Substitutions in a minibinder against a Prochlorococcus DUF1499 protein

A loop proline, presenting its nonpolar ring beside a leucine, marked one end of the binding site on the target, a DUF1499 domain-containing protein from Prochlorococcus. From that loop, the site ran along a strand and across the face of a helix.

Target sequence: MTYTAQGLAPVTNPLNSVLIEKKLINVDQKFIQLVSIAENLPRTEVLESGRNYWRGVCRSAIFRFPDDLEILKLDARSYIDRSKGIIQIRSAARLGQSDLGVNLRRVEYLFNQLEKR

Starting minibinder, 74 residues: DEGERTLRIYGRRIYPDGGSEWVPLEVITPRDEKSTPEEVFQRFRAENPDLGTEAMFEAVRMQIKLAFRLARQN

The two are predicted to dock like this:
């Protein structure tokens, strides 16, 4: 998947894909925290790791179906002199089938870990 | 300033000619308590009658519920 300065690519199949964004404070720290959590998810291979963008592949345990996981940090253009920004998380199955809620739960887990801090 | 917790769910409609358009859905933050997840879903459904199957709409409903749960976590 690719991204632009405006964000991650939108999803085309809500049955197996999710893209959620949040406006957050301390986004630099939170992005670093999210990347650390994502890299340690089960059966996850890191494909790209940068200052504002992270990408990996998560595979299911039994059938090893690949899901693309992407995390993007964007500066919040409406906030002056703040650590505020935007975090987008996209989790999407590569196959066009239902994922039984896996990608939705992965995004929920990631944001929940961030909110605890 | 307090942090903002506006959540967005995005969809994209693909036309037969390969063209596409954004189908954005914005979830109102906890500070706007007039909307419920079901009300937001019904508006989305009304605005996107040709999105797909009932299964796709149910998936969108679940994503809206997630967005509301995430918005209430602080």
């Amino acid at each position: 998947m690719t991204y632009t300065a405006q964000g991650l690519a939108p999803v085309t199949n809500p049955l197996n894909s999710v893209l959620i964004e949040k406006k957050l404070i301390n986004v630099d720290q939170k992005f670093i925290q999210l990347v650390s959590i994502a890299e340690n998810l089960p059966r996850t291979e890191v494909l790209e790791s940068g200052r504002n963008y992270w990408r990996g592949v998560c595979r299911s345990a039994i059938f090893r179906f690949p899901d693309d996981l992407e995390i993007l940090k964007l500066d919040a253009r409406s906030y002056i002199d703040r650590s505020k920004g935007i975090i987008q998380i996209r989790s999407a199955a590569r196959l066009g089938q239902s994922d039984l809620g896996v990608n939705l739960r992965r995004v929920e887990y990631l944001f929940n870990q961030l909110e605890k801090r | 300033d307090e942090g903002e917790r506006t959540l967005r769910i995005y969809g994209r409609r693909i036309y037969p000619d390969g063209g596409s358009e954004w189908v954005p859905l914005e979830v109102i933050t906890p500070r706007d308590e007039k909307s419920t997840p079901e009300e937001v879903f019904q508006r989305f459904r009304a605005e996107n009658p040709d999105l797909g199957t009932e299964a796709m709409f149910e998936a969108v409903r679940m994503q809206i519920k997630l967005a509301f749960r995430l918005a209430r976590q602080n």

All structures here were computed, and the effects on binding are predictions that no experiment has tested. Each candidate was made from, and compared with, the working design, meaning the best one up to that point.

1. Glu4→Gln removed a charge from the binder's first strand, where the glutamate had lain against target Lys23 and formed a salt bridge with it. The modelled interaction was essentially unchanged, and the starting design stayed in place. Glutamine only brushed target Glu21, Lys22 and Lys23, so the salt bridge probably contributed little.

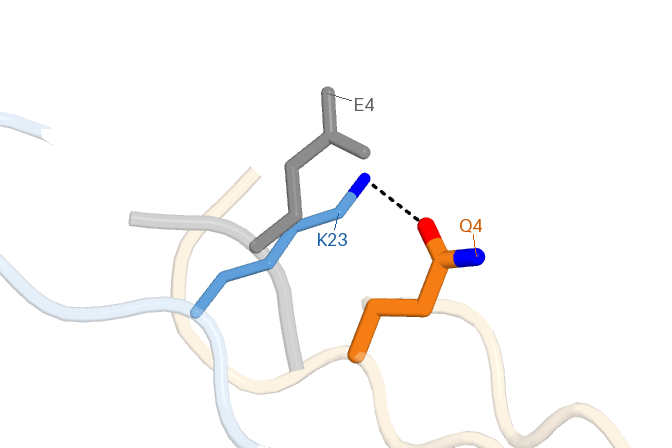
An overlay shows Glu4→Gln beside target Lys23, with the old side chain gray, the new one orange and the target blue. Only one of the repeated predictions is pictured each time, with dashes for its possible hydrogen bonds; only those that persist from model to model count as bonds in the text.

2. Met56→Ala shortened a side chain in the binder's second helix that had rested on Pro14 and Leu15, the target's loop proline and its neighbour. The modelled interaction got weaker, and methionine was retained. No reliable pose emerged, but alanine was presumably too short to cover this nonpolar patch.

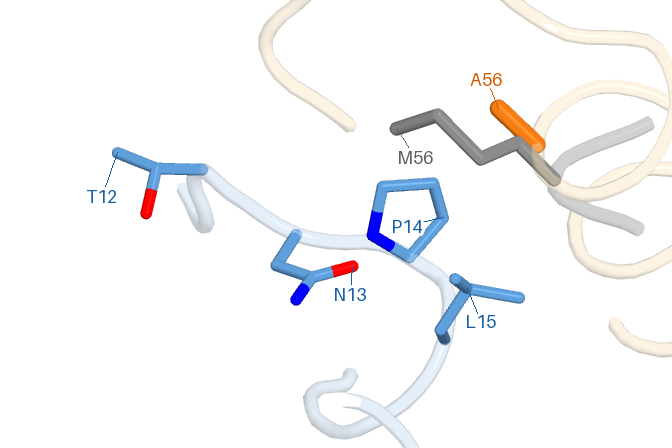
Met56→Ala is shown with target Thr12, Asn13, Pro14 and Leu15.

3. Arg8→Lys and Gln63→Ile came together. Binder Arg8 had formed a salt bridge with target Glu21, while binder Gln63 had hydrogen-bonded to the backbone of target Pro14 and Ser17 and touched Val18 and Leu104. The pair greatly weakened the modelled interaction and was dropped. The binder could not be placed with confidence. Isoleucine's side chain cannot form hydrogen bonds, a plausible cause, although neither substitution was tested alone.

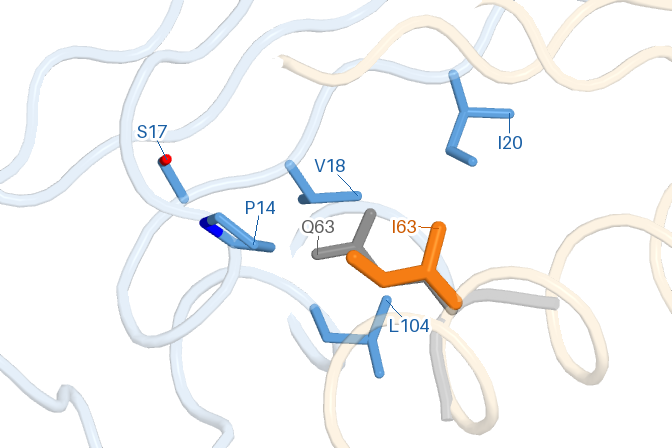
Gln63→Ile appears among target Pro14, Ser17, Val18, Ile20 and Leu104.

4. Met56→Tyr and Leu70→Lys altered two parts of the binder's second helix. The methionine had covered target Pro14 and Leu15, and the leucine target Ile20 and Phe111. A much weaker modelled interaction followed, and neither was kept. With no dependable pose, the cause remained uncertain: lysine may have brought charge onto a hydrophobic surface, tyrosine may have crowded the loop, or both.

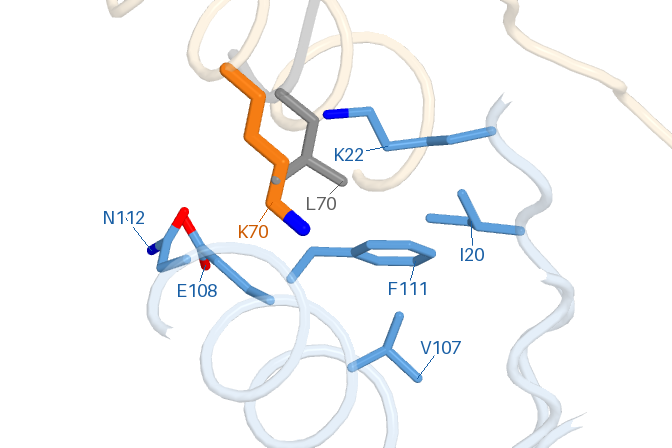
An overlay shows Leu70→Lys near target Ile20, Lys22, Glu108 and Phe111.

5. Leu66→Val trimmed a residue of the same helix that had contacted target Ile20, Leu104 and Glu108. The modelled interaction got stronger, and this candidate became the working design. Valine kept the contacts with Leu104 and Glu108 but gave up Ile20. Elsewhere, binder Tyr10 gained packing against target Val11 and Thr12, and binder Arg8 lost its packing against target Glu21. The smaller hydrophobic side chain may have let the binder settle more comfortably.

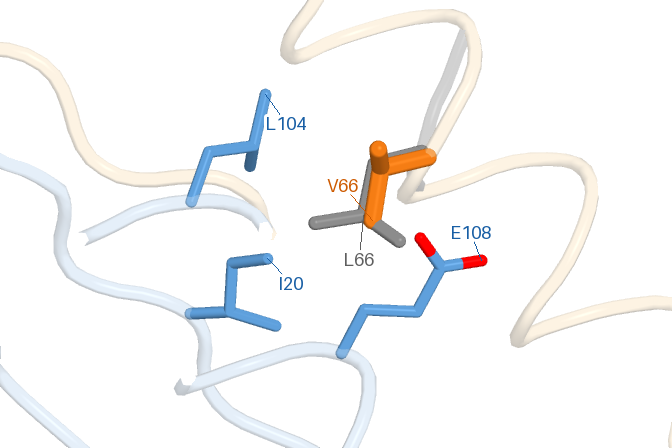
Leu66→Val is drawn with target Ile20, Leu104 and Glu108.

6. Leu70→Phe put an aromatic ring where the binder's leucine had met target Ile20, Glu108 and Phe111. This weakened the modelled interaction, so leucine stayed. The phenylalanine touched target Glu108, Phe111, Asn112 and Glu115 and made a backbone hydrogen bond with Lys22, but it lost Ile20, and binder Gln73 lost its hydrogen bond to target Asn112. The ring apparently fitted less well between the target's strand and helix.

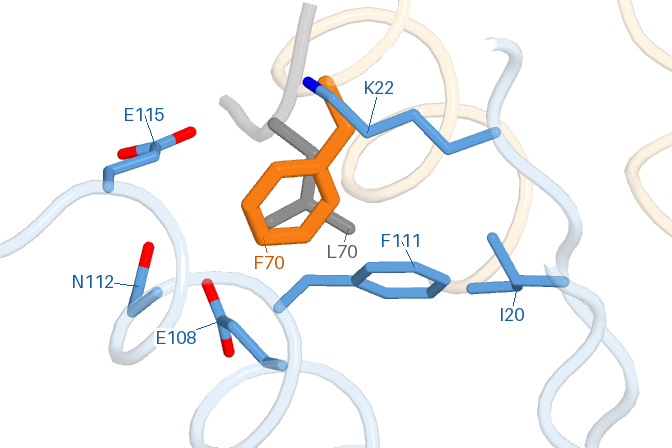
Leu70→Phe is shown among target Ile20, Lys22, Glu108, Phe111, Asn112 and Glu115.

7. Leu7→Val and Arg8→Glu changed neighbours in the binder's first strand. The leucine had leaned on target Ile20; the arginine had packing and a backbone hydrogen bond with target Leu19, plus the salt bridge to Glu21. The modelled interaction came out weaker, and both were discarded. Each new residue only grazed target Leu19, with the glutamate also skimming Pro10. Valine's shorter reach or repulsion from target Glu21 could have been responsible.

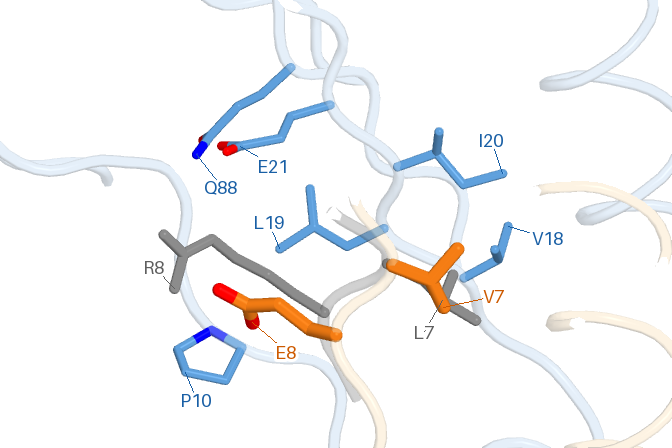
Leu7→Val and Arg8→Glu appear with target Pro10, Leu19, Ile20 and Glu21.

8. Val66→Asn placed a polar amide where the binder's valine had sat against target Leu104 and Glu108. The modelled interaction became far weaker, and valine remained. There was no trustworthy pose to inspect. Asparagine is close to valine in size, which pointed to the cost of burying a polar group.

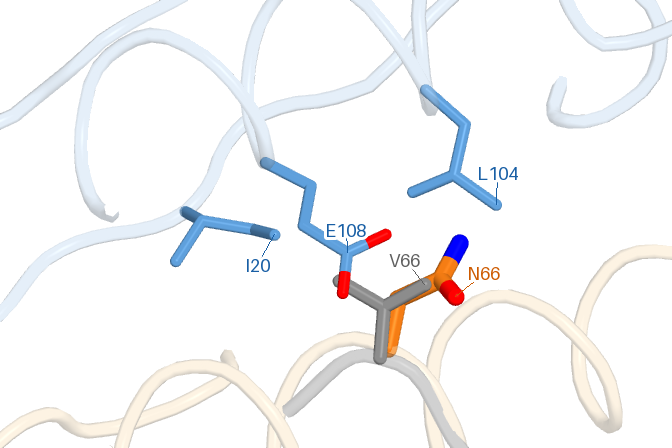
An overlay shows Val66→Asn with target Ile20, Leu104 and Glu108.

9. Leu7→Gly removed the first-strand side chain that had rested on target Ile20. The modelled interaction weakened sharply, and the candidate was set aside. The binder shifted, leaving glycine in faint contact with target Glu21, and the backbone hydrogen bonds from binder Thr6 to target Glu21 and from binder Arg8 to target Leu19 disappeared. Leucine's packing probably steadied the pairing of the two strands, which flexible glycine could not do.

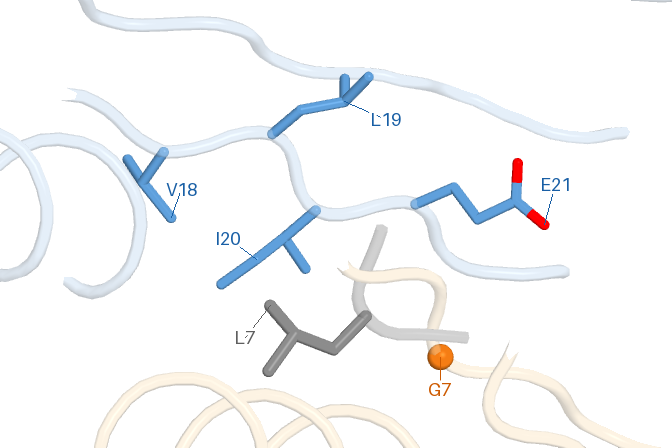
Leu7→Gly is drawn beside target Val18, Leu19, Ile20 and Glu21.

10. Val66→Arg brought a long, positive side chain to the binder position facing target Leu104 and Glu108. The result was a much weaker modelled interaction, and valine again stayed. No pose was predicted reliably. Although an acidic partner lay nearby, the space seemed to suit a compact, nonpolar residue.

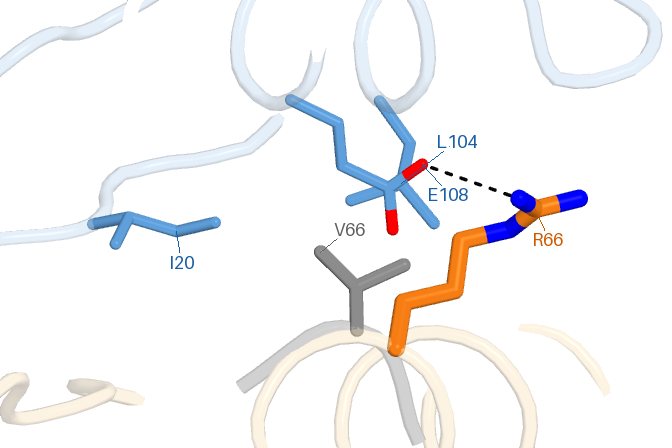
Val66→Arg is shown with target Ile20, Leu104 and Glu108.

11. Glu2→Asp shortened a residue near the binder's amino terminus that had lightly touched target Lys23, Leu24, Ile25 and Lys30. The modelled interaction held level, and the working design stood. Aspartate made similarly faint contacts with target Lys23 and Lys84, so keeping the charge at this loose position probably disturbed little.

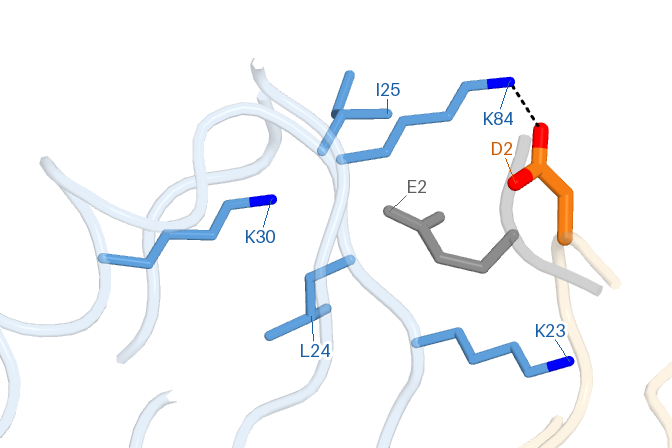
Glu2→Asp appears near target Lys23, Leu24, Ile25, Lys30 and Lys84.

12. Ile9→Leu, in the binder's first strand, was paired with Gly52→Phe in a loop. The isoleucine had just reached target Val11, and the glycine had no consistent contact. Together they strengthened the modelled interaction, and both were carried forward. Leucine packed against target Val11, phenylalanine brushed Pro14, and binder Arg8 gained a backbone hydrogen bond with Val11. Binder Tyr10 lost its packing against Val11, and binder Gln73 its bond to target Asn112. A closer fit to the target loop may explain the gain, but the credit could not be divided.

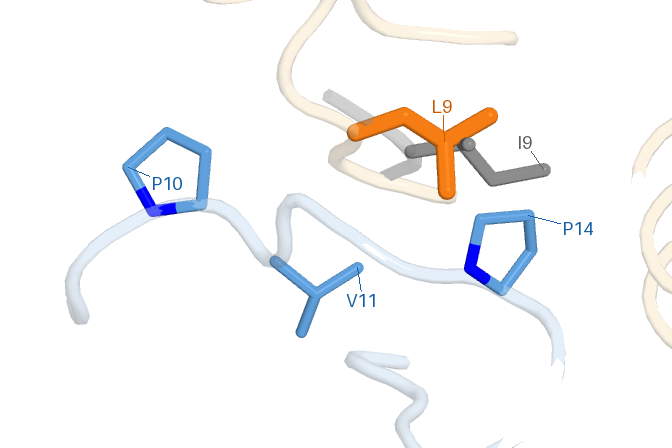
Ile9→Leu is drawn with target Pro10, Val11 and Pro14.

13. Glu2→Ile was combined with Phe52→Gln. In the working design, binder Glu2 had packed against target Leu24 and formed a salt bridge with Lys30, while binder Phe52 had grazed target Pro14. The modelled interaction lost strength, and neither was adopted. Isoleucine scarcely reached target Ile25, glutamine found no lasting contact, and binder Arg8 lost its backbone bond to target Val11. Either substitution might have loosened its end of the interface.

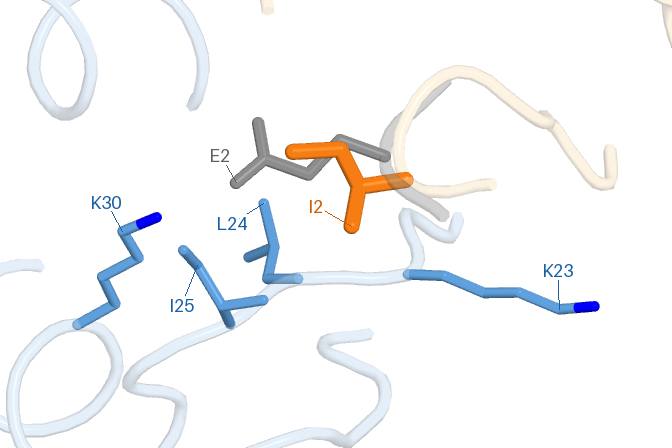
Glu2→Ile is shown near target Lys23, Leu24, Ile25 and Lys30.

14. Leu7→Asn exchanged the binder leucine lying on target Ile20 for a polar residue of similar shape. The modelled interaction got weaker, so leucine was kept. Asparagine only skimmed target Ile20, Glu21 and Lys22, and binder Thr6 lost both its packing and its backbone bond with Glu21. As with glycine, the strand pairing appeared to depend on hydrophobic support here.

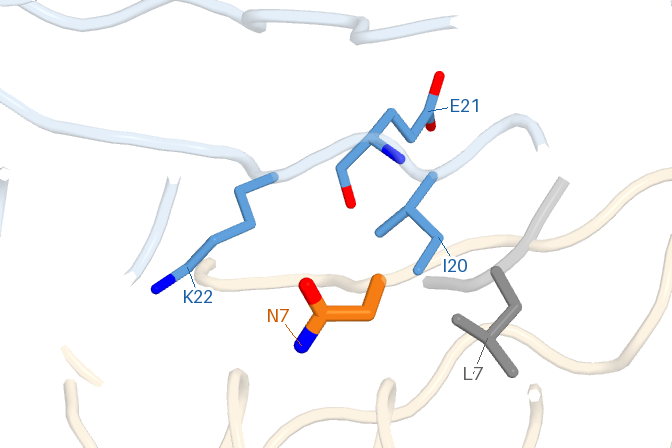
An overlay shows Leu7→Asn beside target Ile20, Glu21 and Lys22.

15. Arg5→Val replaced a charged residue of the binder's first strand that had made only glancing contact with target Glu21. The modelled interaction became much stronger, giving a new working design. Valine packed against target Lys22, binder Ala55 against target Leu15, and binder Gln73 against target Glu115, although binder Glu2 lost its salt bridge to target Lys30. Valine's preference for strands likely helped, as may the removal of a positive charge beside the target's lysines.

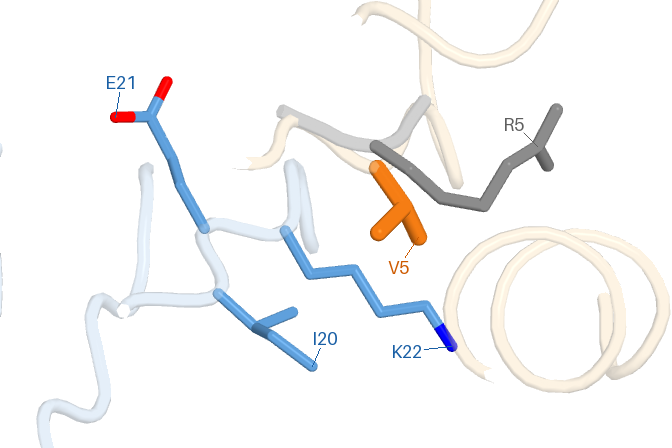
Arg5→Val appears with target Ile20, Glu21 and Lys22.

16. Tyr10→Trp came with Glu26→Pro. Binder Tyr10 had covered target Pro10 and Thr12 and shared a backbone hydrogen bond with Val11; Glu26, in the binder's second strand, had no regular contact. With both, the modelled interaction was weaker, and they were dropped. Tryptophan kept Pro10 and the backbone bond but lost Thr12, and the new proline had no steady partner. Binder Leu9 gained packing on the target loop, while binder Ala55 and Gln73 lost their recent packing. The larger ring may have fitted poorly, or proline may have distorted its strand.

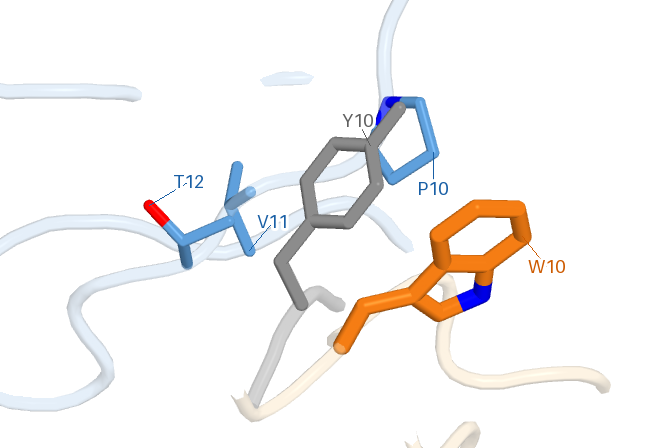
Tyr10→Trp is drawn with target Pro10, Val11 and Thr12.

17. Asp1→Leu made the binder's first residue hydrophobic, where aspartate had lightly touched target Lys23. No appreciable change in the modelled interaction resulted, and aspartate stayed. Leucine touched the same lysine just as lightly, suggesting that the chain end mattered little.

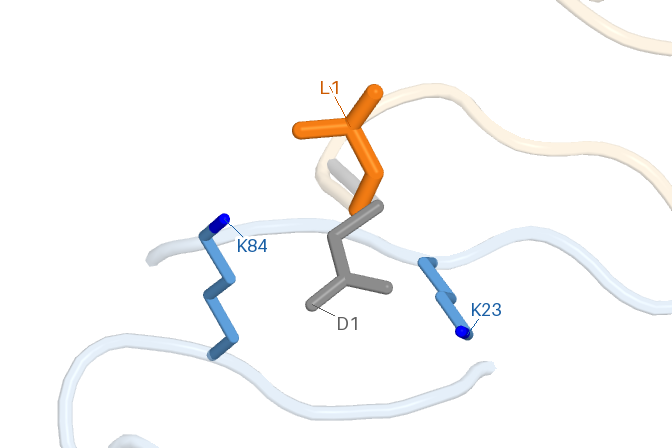
Asp1→Leu is shown near target Lys23 and Lys84.

18. Trp22→Arg and Lys34→Arg altered the binder's second strand and a loop. The tryptophan had lain against target Thr12, and the lysine had no persistent contact. The modelled interaction stayed about the same, and neither was carried forward. Binder Arg22 still packed against Thr12, so that contact apparently did not require an aromatic ring.

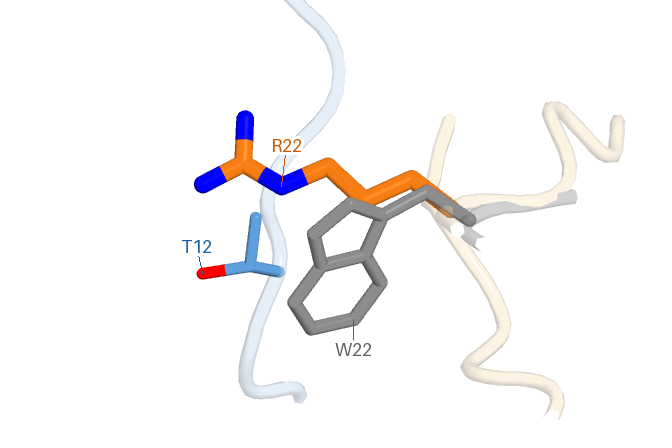
Trp22→Arg appears beside target Thr12.

19. Arg8→Ala was paired with Leu70→Arg. Binder Arg8 had packed against target Pro10 and Leu19, made backbone bonds with Val11 and Leu19, and formed the salt bridge with Glu21. Binder Leu70 had rested on target Ile20 and Phe111, with a backbone hydrogen bond to Lys22. The modelled interaction weakened, and the working design was retained. Alanine kept only the Pro10 packing and the Leu19 backbone bond. Binder Arg70 gained salt bridges with target Glu108 and Glu115 and a hydrogen bond to Asn112, but lost Ile20. The new polar contacts seemingly failed to repay the losses at one or both positions.

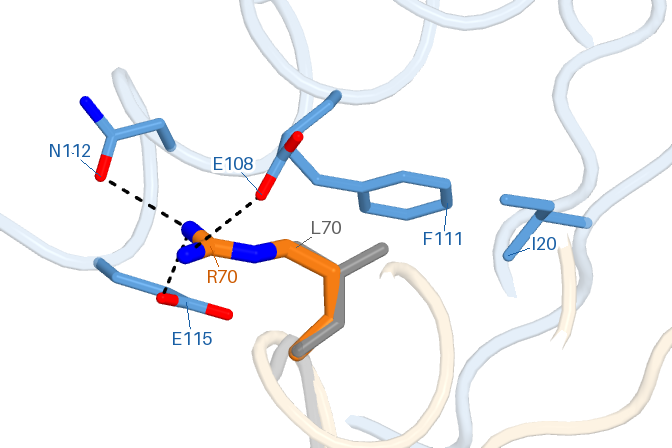
Leu70→Arg is drawn among target Ile20, Glu108, Phe111, Asn112 and Glu115.

The best design overall was candidate 15, which carried Arg5→Val, Ile9→Leu, Gly52→Phe and Leu66→Val. Its modelled interaction was much stronger than that of the starting design.

Final sequence: DEGEVTLRLYGRRIYPDGGSEWVPLEVITPRDEKSTPEEVFQRFRAENPDLFTEAMFEAVRMQIKVAFRLARQN

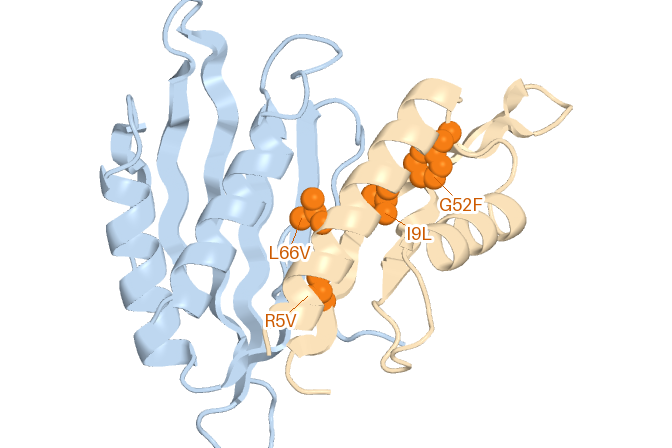
The final complex is shown with the target pale blue, the binder pale orange and the side chains that differ from the start as orange spheres.

Along the target's strand, the predictions favored a binder strand that paired with the backbone of Leu19, Glu21 and Lys23. That pairing was best supported by nonpolar side chains, with binder Val5 against target Lys22 and binder Leu7 against target Ile20. Binder Arg8 supplied a salt bridge to target Glu21, and binder Tyr10 covered target Pro10. Candidates replacing either fared worse, though always with a second substitution present.

Around target Pro14 and Leu15, the predictions favored hydrophobic cover from binder Met56, with binder Gln63 hydrogen-bonding to the nearby target backbone. Binder Leu9 and Phe52 helped as a pair. Against the target's helix, the models preferred a compact valine at binder position 66, facing Leu104 and Glu108, and a leucine at position 70, spanning target Ile20 and Phe111.

The substitutions to avoid, by these predictions, were glycine or a polar residue at binder position 7, alanine at 56, polar or charged side chains at 66, and an aromatic ring or probably a positive charge at 70. Positions 1, 4, 22 and 34 tolerated the substitutions tried. Overall, the models favored intact strand pairing and well-fitted hydrophobic side chains over additional salt bridges.